# Side-chain swaps in an antibody Fv against a phage ABA sandwich domain

The target is a phage ABA sandwich domain-containing protein from Bacillaceae.

Target sequence: MNNRQIDQLVAEKVMGWRLKNMSAGNYWVGEHDGLEGDWTLKQLWKPSERIDHAWEVVEKLHMTVTPQCGAPEEMNCHAEVDNQPFGNYYEAFAKTAPLAICLAALKTVGVEVKQ

Starting Fv, numbered sequentially along each chain: VH: QVQLVQSGAEVKKPGSSVKVSCKASGGTFSKSRIGWVRQAPGQGLEWVGSVIPSSGETNYARKFQGRVTITADKSSNIAYMELTSLRFEDTAVYYCARALRVRTELPPDRYQAILSVWGQGTTVTVSS VL: QSALTQPPSASGSPGQSVTISCTGTYNENININLISWYQQHAGKVPKLMIFEVSIRPSGVPDRFSGSKSGNTASLTVSGLQAEDEADYYCSSYNPIEDTSVFGGGTKLTVL

Modelled complex:
């Protein structure tokens, strides 16, 4: 699974956005058919690569993101979602914070990305 | 679903001030702009100004600069518009509205407001 | 005087198409690509119909469409229905005023 596929799954499954194909462009459309949320050009949305986009995921899921001391490069960043009091825990390690965030977020909706 | 609920109608004398509130119900303010638009009886829509609640950044139409103050309290989900030195021609319905944020690869114009969710309006009557 | 000029009225019969224009004044540098359209029935709050010239939010019938040519944006209502009778306003950013602005409005009558 490449980063573009990860970005699409995060938009659809984690953010709950739907794709609206328009002559003016293809947009991720937020809550209430876009009346209350953002319209984001599809190719702009890159939470697997951009921390500002990934941080929107962190805010939605109330995630914890921790740089790792002494870890292998592929585990430089740790992201986690602790759904207390519900008892569910999701975590991922990755080379970068944006990727760790996306991988952990996708686990909350039952999507495992093979690394 | 987010709704914008405004404070009730007001009758004011010339030279006084009015402060209209706008509360988000059923959700919170987005990171988008909250705009204020007025409509005098029988007239068209007129832009008053706006605020971005997260930063406090404001923008006022030139006609109202010096007389209008727009604020927001993100923690309470209330935006306010205060208009001072009221005149008879300030008699209008005052609307608050939440703007869409449309993100593209091009920089957006700084103060574009695409007003998607509207409050019910607040009638302000300036009468002696 | 608004930086966006609309005809004060327009009319059509049921089933026909009507086009409402919105033209930026020459000296205001209005970016016509940022035009939005609002519908307002008598006594009601405005409703967003079109933004960025041609994008229709969900819940707006597809008989409402937007276009542009030169410094003029157009709202077209096809298959005109009695419920389309309302006031219509265009809006954009005015860089001279550094604010949003509205056109003067167009009263659409269904004959």
């Amino acid at each position: 699974m490449n980063n573009r596929q990860i970005d699409q799954l995060v938009a659809e499954k984690v953010m709950g956005w739907r794709l609206k194909n328009m002559s003016a462009g293809n947009y991720w459309v937020g809550e209430h058919d876009g009346l209350e949320g953002d319209w984001t050009l599809k190719q702009l949305w890159k939470p697997s690569e951009r921390i500002d986009h990934a941080w929107e995921v962190v805010e939605k899921l109330h995630m914890t993101v921790t740089p790792q001391c002494g870890a292998p490069e592929e585990m430089n960043c740790h992201a986690e979602v602790d759904n207390q009091p519900f008892g569910n825990y999701y975590e991922a390690f990755a080379k970068t914070a944006p990727l760790a965030i996306c991988l952990a977020a996708l686990k909350t909706v039952g999507v495992e990305v093979k690394q | 679903q987010v709704q914008l609920v405004q404070s009730g109608a007001e009758v004011k004398k010339p030279g006084s001030s009015v402060k209209v509130s706008c509360k988000a119900s059923g959700g919170t303010f987005s990171k988008s702009r909250i705009g204020w638009v007025r409509q005098a009886p029988g007239q068209g829509l007129e832009w008053v100004g706006s605020v971005i609640p997260s930063s406090g950044e404001t923008n006022y139409a030139r006609k109202f600069q010096g007389r209008v103050t727009i604020t927001a309290d993100k923690s309470s989900n209330i935006a306010y518009m205060e208009l001072t030195s009221l005149r008879f021609e300030d008699t209008a319905v005052y609307y608050c509205a939440r703007a869409l944020r449309v993100r593209t690869e091009l920089p957006p114009d700084r103060y574009q407001a695409i007003l998607s969710v509207w409050g019910q309006g607040t009638t302000v009557t300036v009468s002696s | 005087q608004s930086a966006l000029t609309q005809p004060p009225s327009a009319s059509g019969s049921p089933g026909q198409s009507v086009t409402i224009s919105c033209t930026g004044t020459y000296n205001e540098n209005i970016n016509i690509n940022l035009i939005s359209w609002y519908q307002q029935h008598a006594g009601k709050v405005p409703k967003l119909m079109i933004f960025e010239v041609s994008i229709r939010p969900s819940g707006v019938p597809d008989r409402f469409s937007g276009s542009k040519s030169g410094n003029t944006a157009s709202l077209t209502v096809s298959g005109l229905q009695a419920e389309d009778e309302a006031d219509y306003y265009c809006s954009s950013y005015n860089p001279i005023e550094d604010t949003s602005v509205f056109g003067g409005g167009t009263k659409l009558t269904v004959l």

All structures and outcomes here are model predictions, untested by experiment.

## Heavy-chain S30R + V102L

Predicted binding is about the same as for the parent, the starting Fv. In CDR-H3, heavy-chain Val102 rests against target Trp39, and the longer leucine keeps that contact while also reaching target Tyr27. Neither serine nor arginine at heavy-chain position 30 engages the target steadily. The aromatic patch seems to tolerate a slightly larger aliphatic group, but the parent stays.

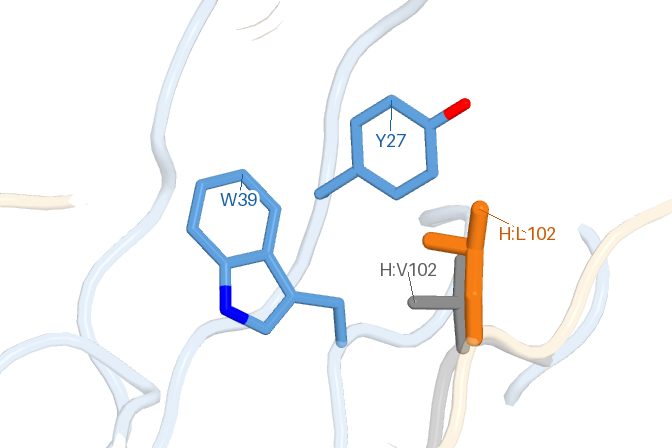
Heavy-chain V102L beside target Tyr27 and Trp39, with the old side chain gray, the new one orange and target residues blue. Only one of the repeated predictions is pictured each time, with dashes for its possible hydrogen bonds; the text counts only contacts that most of the models share.

## Heavy-chain V102R + light-chain S54K

This mutant is expected to be a far weaker binder, and it cannot be placed reliably on the target. Heavy-chain Val102 gives target Trp39 a compact nonpolar partner, while light-chain Ser54 only grazes target Ala24. Both become long, charged residues that may be hard to accommodate, although either swap could cause the loss.

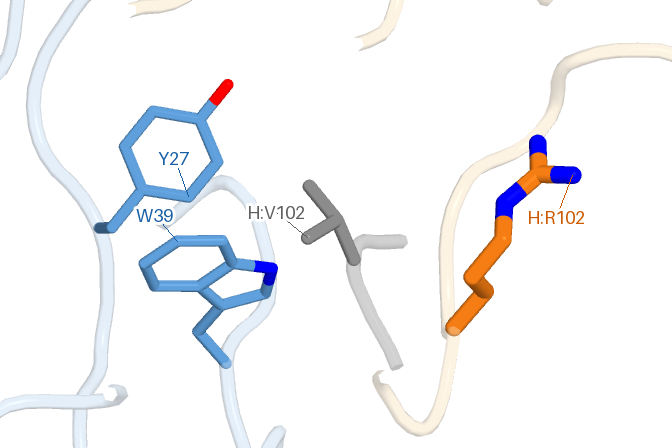
Heavy-chain V102R with target Tyr27 and Trp39.

## Heavy-chain R103I + V117S

Predicted binding is much weaker, with no dependable binding mode. In the parent, heavy-chain Arg103 forms salt bridges with target Asp38 and Glu56, hydrogen-bonds to Thr40, and pairs its backbone with Trp39 and Leu41. Isoleucine cannot supply the charge or the side-chain hydrogen bonding. Since heavy-chain Val117 merely brushes target Leu35, losing the arginine is the likelier cause.

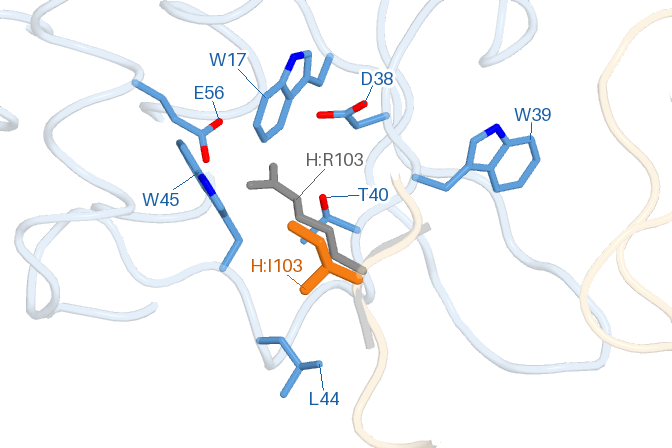
Heavy-chain R103I among target Trp17, Asp38, Trp39, Thr40, Leu44, Trp45 and Glu56.

## Heavy-chain R101P + light-chain F51E

The pair gives far weaker predicted binding and an uncertain placement. Heavy-chain Arg101 forms salt bridges with target Asp38 and Glu56 and a backbone hydrogen bond with Trp39. Proline has neither the charge nor a backbone NH. Light-chain Phe51, a framework residue, lies against the same tryptophan, where glutamate would put a charge on a nonpolar surface. Either swap could plausibly be enough.

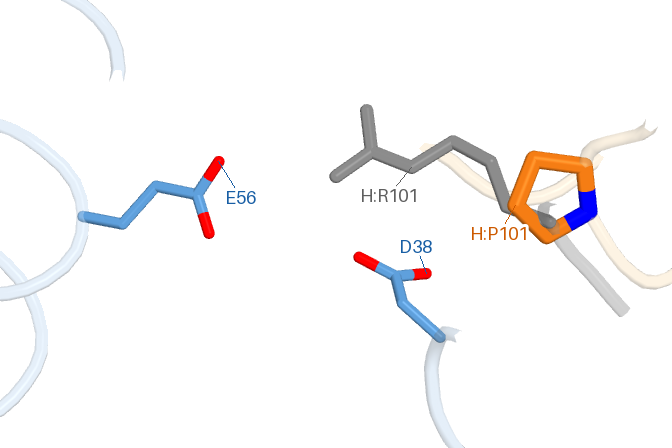
Heavy-chain R101P near target Asp38 and Glu56, with the mutant laid onto the parent's pose.

## Heavy-chain L100W + V102Y

A much weaker binder is expected, and the model settles on no trustworthy complex. The parent's heavy-chain Leu100 touches target Leu35 and Trp39, with heavy-chain Val102 also on Trp39. Introducing bulky aromatics at both positions may crowd this surface and keep the CDR-H3 backbone from reaching the target strand.

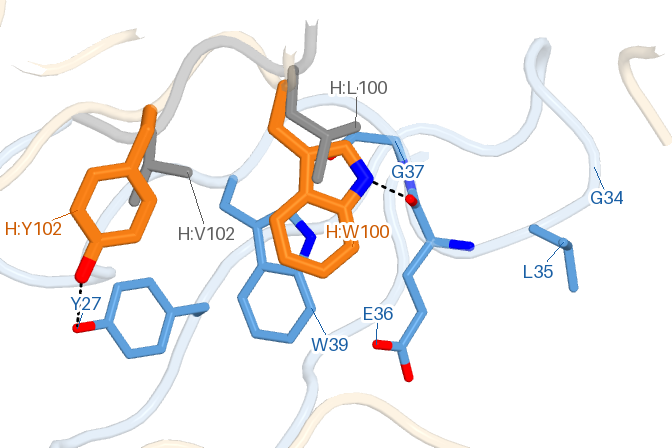
Heavy-chain L100W + V102Y with target Tyr27, Gly34, Leu35, Glu36, Gly37 and Trp39.

## Heavy-chain R101Y + light-chain P57M

Predicted binding is weaker. Heavy-chain Tyr101 keeps the backbone bond to target Trp39 and still touches Asp38, but the salt bridges to Asp38 and Glu56 are gone. Light-chain Met57 meets Trp39 more fully than proline does. The Fv also shifts, with the heavy-chain N-terminus leaving target His32 and Glu36. The added nonpolar contact apparently cannot offset the lost charge pairing and the shift.

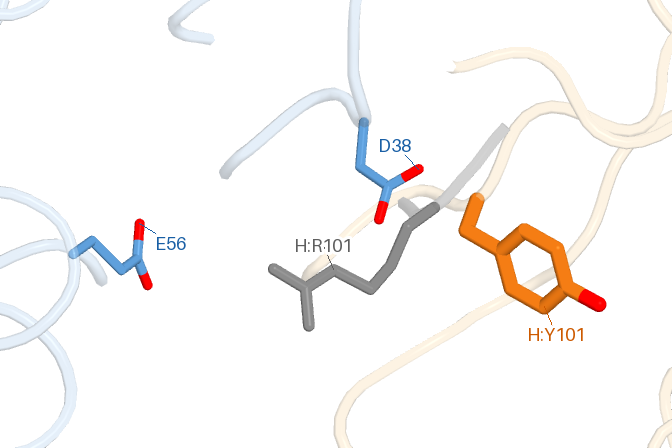
Heavy-chain R101Y beside target Asp38 and Glu56.

## Heavy-chain R33I + T104S

Predicted binding is stronger, and this mutant becomes the parent. Heavy-chain position 33, in CDR-H1, has no lasting target contact as arginine or isoleucine. Heavy-chain Ser104, like the threonine it replaces, only skims target Tyr27, Leu41 and Leu44. These contacts do not explain the gain, which may come from a change in how the loops sit.

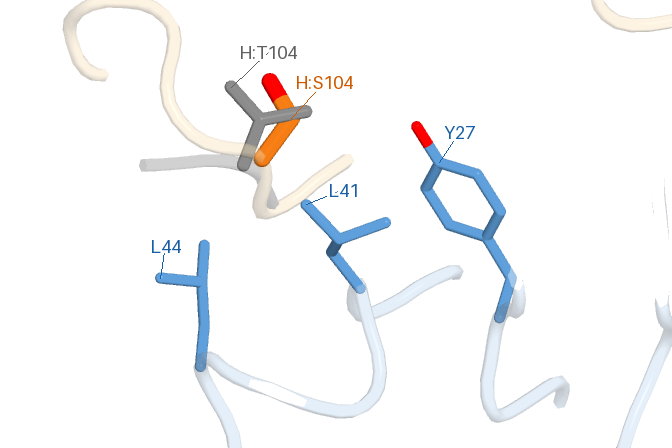
Heavy-chain T104S near target Tyr27, Leu41 and Leu44.

## Light-chain P57H + S58D

The mutant is expected to be a weaker binder than the new parent. Light-chain Ser58 hydrogen-bonds to target Lys20, and aspartate turns this into a salt bridge. Light-chain His57 gives up the proline's slight contact with target Lys20 and Trp39. An exposed salt bridge may gain little over water, especially near the target's acidic Asp33 and Glu36, and losing proline may loosen CDR-L2.

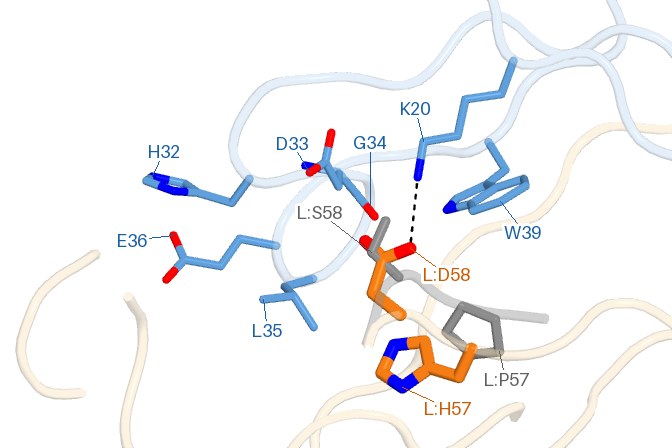
Light-chain P57H + S58D with target Lys20, His32, Asp33, Gly34, Leu35, Glu36 and Trp39.

## Heavy-chain A113P

This single swap gives stronger predicted binding and is carried forward. Neither alanine nor proline holds a contact with the target. Elsewhere in CDR-H3, however, Arg98 now lies against target His32 and hydrogen-bonds to its backbone, and Leu100 meets target Gly37. Proline restricts backbone rotation, so it may favor a loop shape that fits the target.

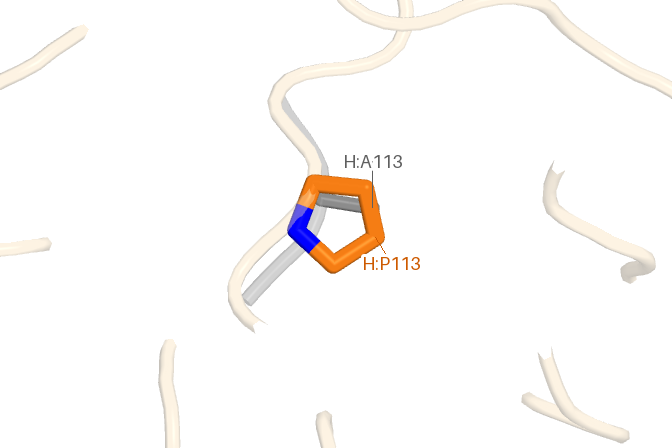
Heavy-chain A113P, with no target residue close enough to draw.

## Heavy-chain I52S + light-chain L34S

A stronger binder is expected, making this mutant the next parent. Both swaps replace a hydrophobic side chain with serine, and neither site contacts the target steadily before or after. Heavy-chain Lys31 gains contact with target His32, heavy-chain Arg98 settles against Asp33, and light-chain Ser54 hydrogen-bonds to Ser23. Meanwhile, the heavy-chain N-terminus loses contacts with target Asp33 and Leu35. The benefit looks indirect and cannot be assigned to either swap.

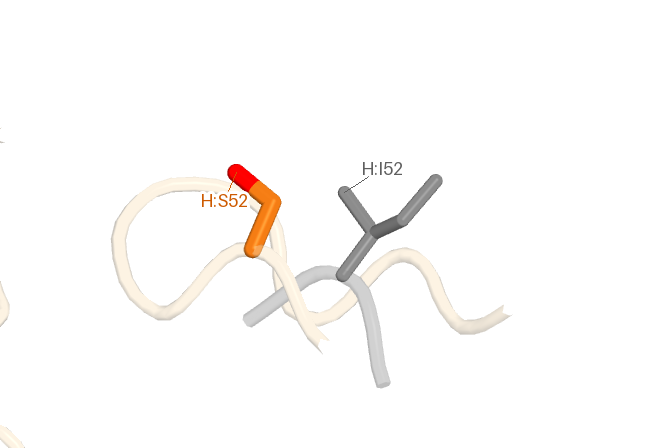
Heavy-chain I52S, with no target residue within drawing range.

## Heavy-chain S55Y + L100I

Predicted binding is essentially unchanged, so the parent is kept. Heavy-chain Leu100 lies against target Gly37, whereas isoleucine leans on Trp39. Heavy-chain Tyr55 just reaches target Glu59, where serine has no steady partner, and heavy-chain Arg98 loses its close fit against target Asp33. Trading one nonpolar contact for another appears roughly neutral.

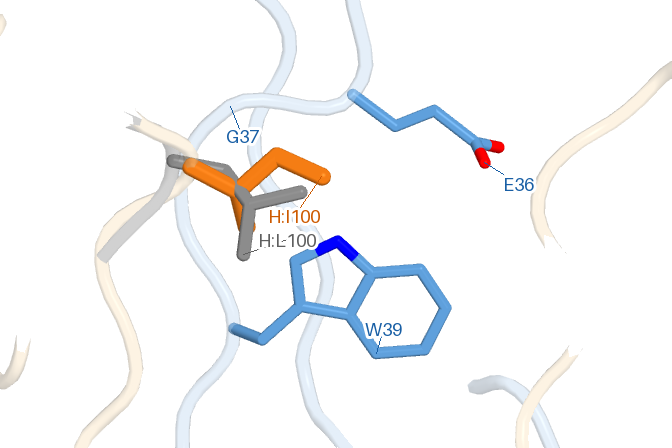
Heavy-chain L100I with target Glu36, Gly37 and Trp39.

## Heavy-chain L100I + light-chain S54A

The mutant is expected to bind about as well as the parent, which stays. Heavy-chain Ile100 again exchanges target Gly37 for Trp39, and heavy-chain Arg98 again eases off Asp33. Light-chain Ala54 lacks the hydroxyl that bonds to target Ser23, suggesting that this hydrogen bond is dispensable here.

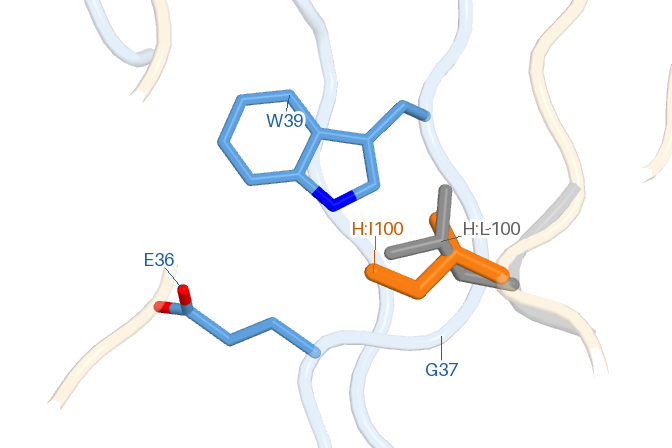
Heavy-chain L100I alongside target Glu36, Gly37 and Trp39.

## Heavy-chain R110Q

Predicted binding is far weaker, although neither arginine nor glutamine has a stable target partner. Heavy-chain Lys31 leaves target His32, heavy-chain Arg98 stops resting on Asp33, and light-chain Glu52 loses a hydrogen bond to Tyr27. Heavy-chain Leu100 gains contact with target Trp39, and heavy-chain Arg101 a salt bridge to Glu56, without rescuing the mutant. Arg110 may support the shape of CDR-H3 or offer useful positive charge toward an acidic surface.

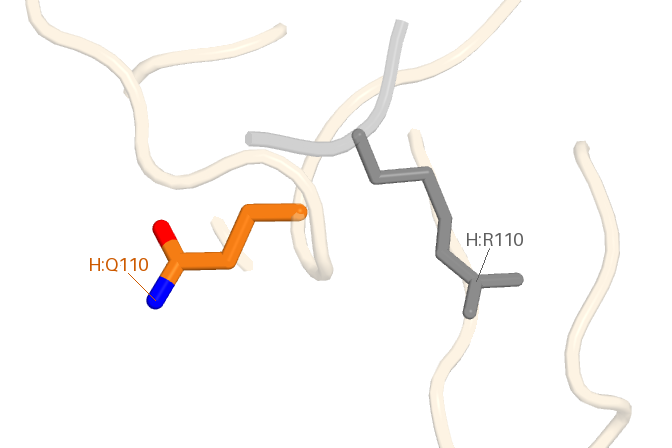
Heavy-chain R110Q, with the parent laid onto the new pose and no target residue close enough to draw.

## Light-chain S100E

Predicted binding holds level, and the swap is not kept. This CDR-L3 position has no consistent target contact with either side chain. Heavy-chain Val2 and Arg98 lose their close fit against target Leu35 and Asp33, respectively, at no evident cost.

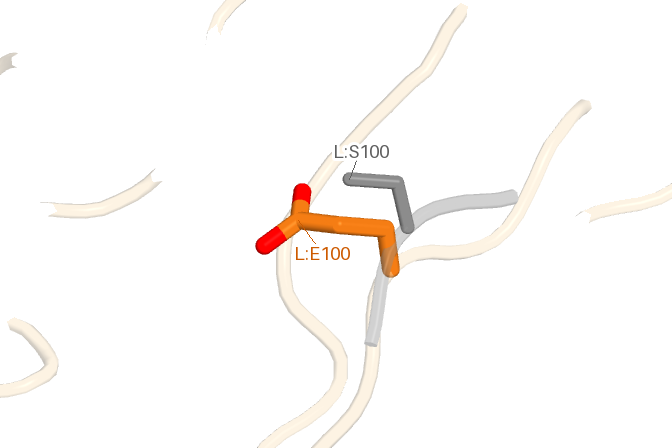
Light-chain S100E, with no target residue near enough to show.

## Heavy-chain R101K + D109N

This mutant is expected to be a far weaker binder. Heavy-chain Lys101 keeps the backbone bond to target Trp39 and touches Asp38, but loses the arginine's salt bridge to Asp38 and backbone bond to Gly37. Heavy-chain Asp109, though close to the like charge of target Asp52, forms a salt bridge with Arg50 and a hydrogen bond with His53; asparagine retains neither. Heavy-chain contacts around target His32, Asp33 and Gly37 also rearrange. Both swaps look conservative, yet each removes a charge pair, and their shares of the loss cannot be separated.

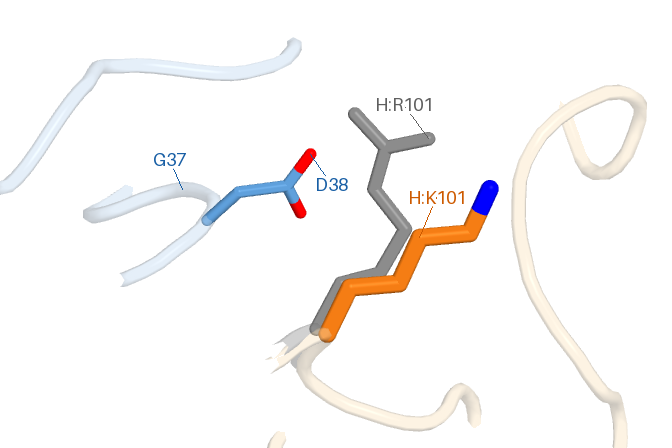
Heavy-chain R101K beside target Gly37 and Asp38.

## What this target wants from a binder

The best design carries heavy-chain R33I + I52S + T104S + A113P and light-chain L34S. Its predicted binding is far stronger than that of the starting Fv, and its interface is modelled with confidence.

Final Fv: VH: QVQLVQSGAEVKKPGSSVKVSCKASGGTFSKSIIGWVRQAPGQGLEWVGSVSPSSGETNYARKFQGRVTITADKSSNIAYMELTSLRFEDTAVYYCARALRVRSELPPDRYQPILSVWGQGTTVTVSS VL: QSALTQPPSASGSPGQSVTISCTGTYNENININSISWYQQHAGKVPKLMIFEVSIRPSGVPDRFSGSKSGNTASLTVSGLQAEDEADYYCSSYNPIEDTSVFGGGTKLTVL

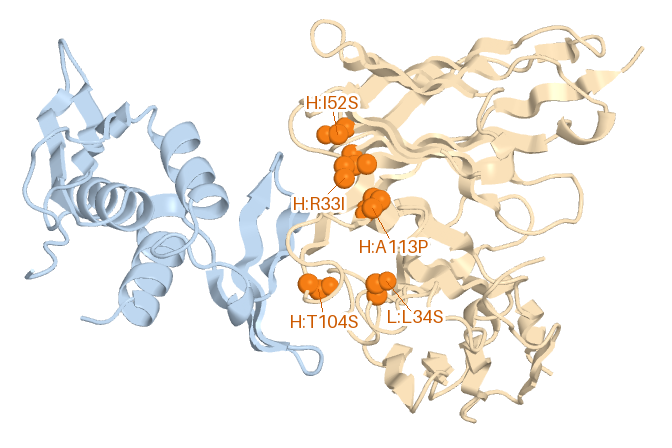
The final complex, with the target pale blue, the binder pale orange and side chains that differ from the start as orange spheres.

The predictions favor a CDR-H3 whose backbone pairs with target Gly37, Trp39 and Leu41 through heavy-chain positions 101 and 103. Arginine suits both, reaching target Asp38 and Glu56, respectively. Heavy-chain Asp109 complements target Arg50 and His53. Every mutant altering one of these residues has weaker predicted binding, though each also carries another swap.

Around target Trp39, the models favor moderate aliphatic side chains: leucine or isoleucine at heavy-chain position 100 and valine or leucine at 102. Light-chain Phe51 also covers Trp39, and light-chain Ile55 spans target Met22, Ala24, Tyr27 and Trp39. Charged swaps on this patch, paired bulky aromatics and proline at heavy-chain position 101 all appear in poorly faring mutants and are best avoided.

The predicted gains come from positions with little or no target contact. Single swaps support proline at heavy-chain position 113 and keeping heavy-chain Arg110, probably through indirect effects on the loop. The predictions thus favor preserving the central contacts and tuning the residues behind them, while extra contacts at the rim bring no clear benefit in these mutants.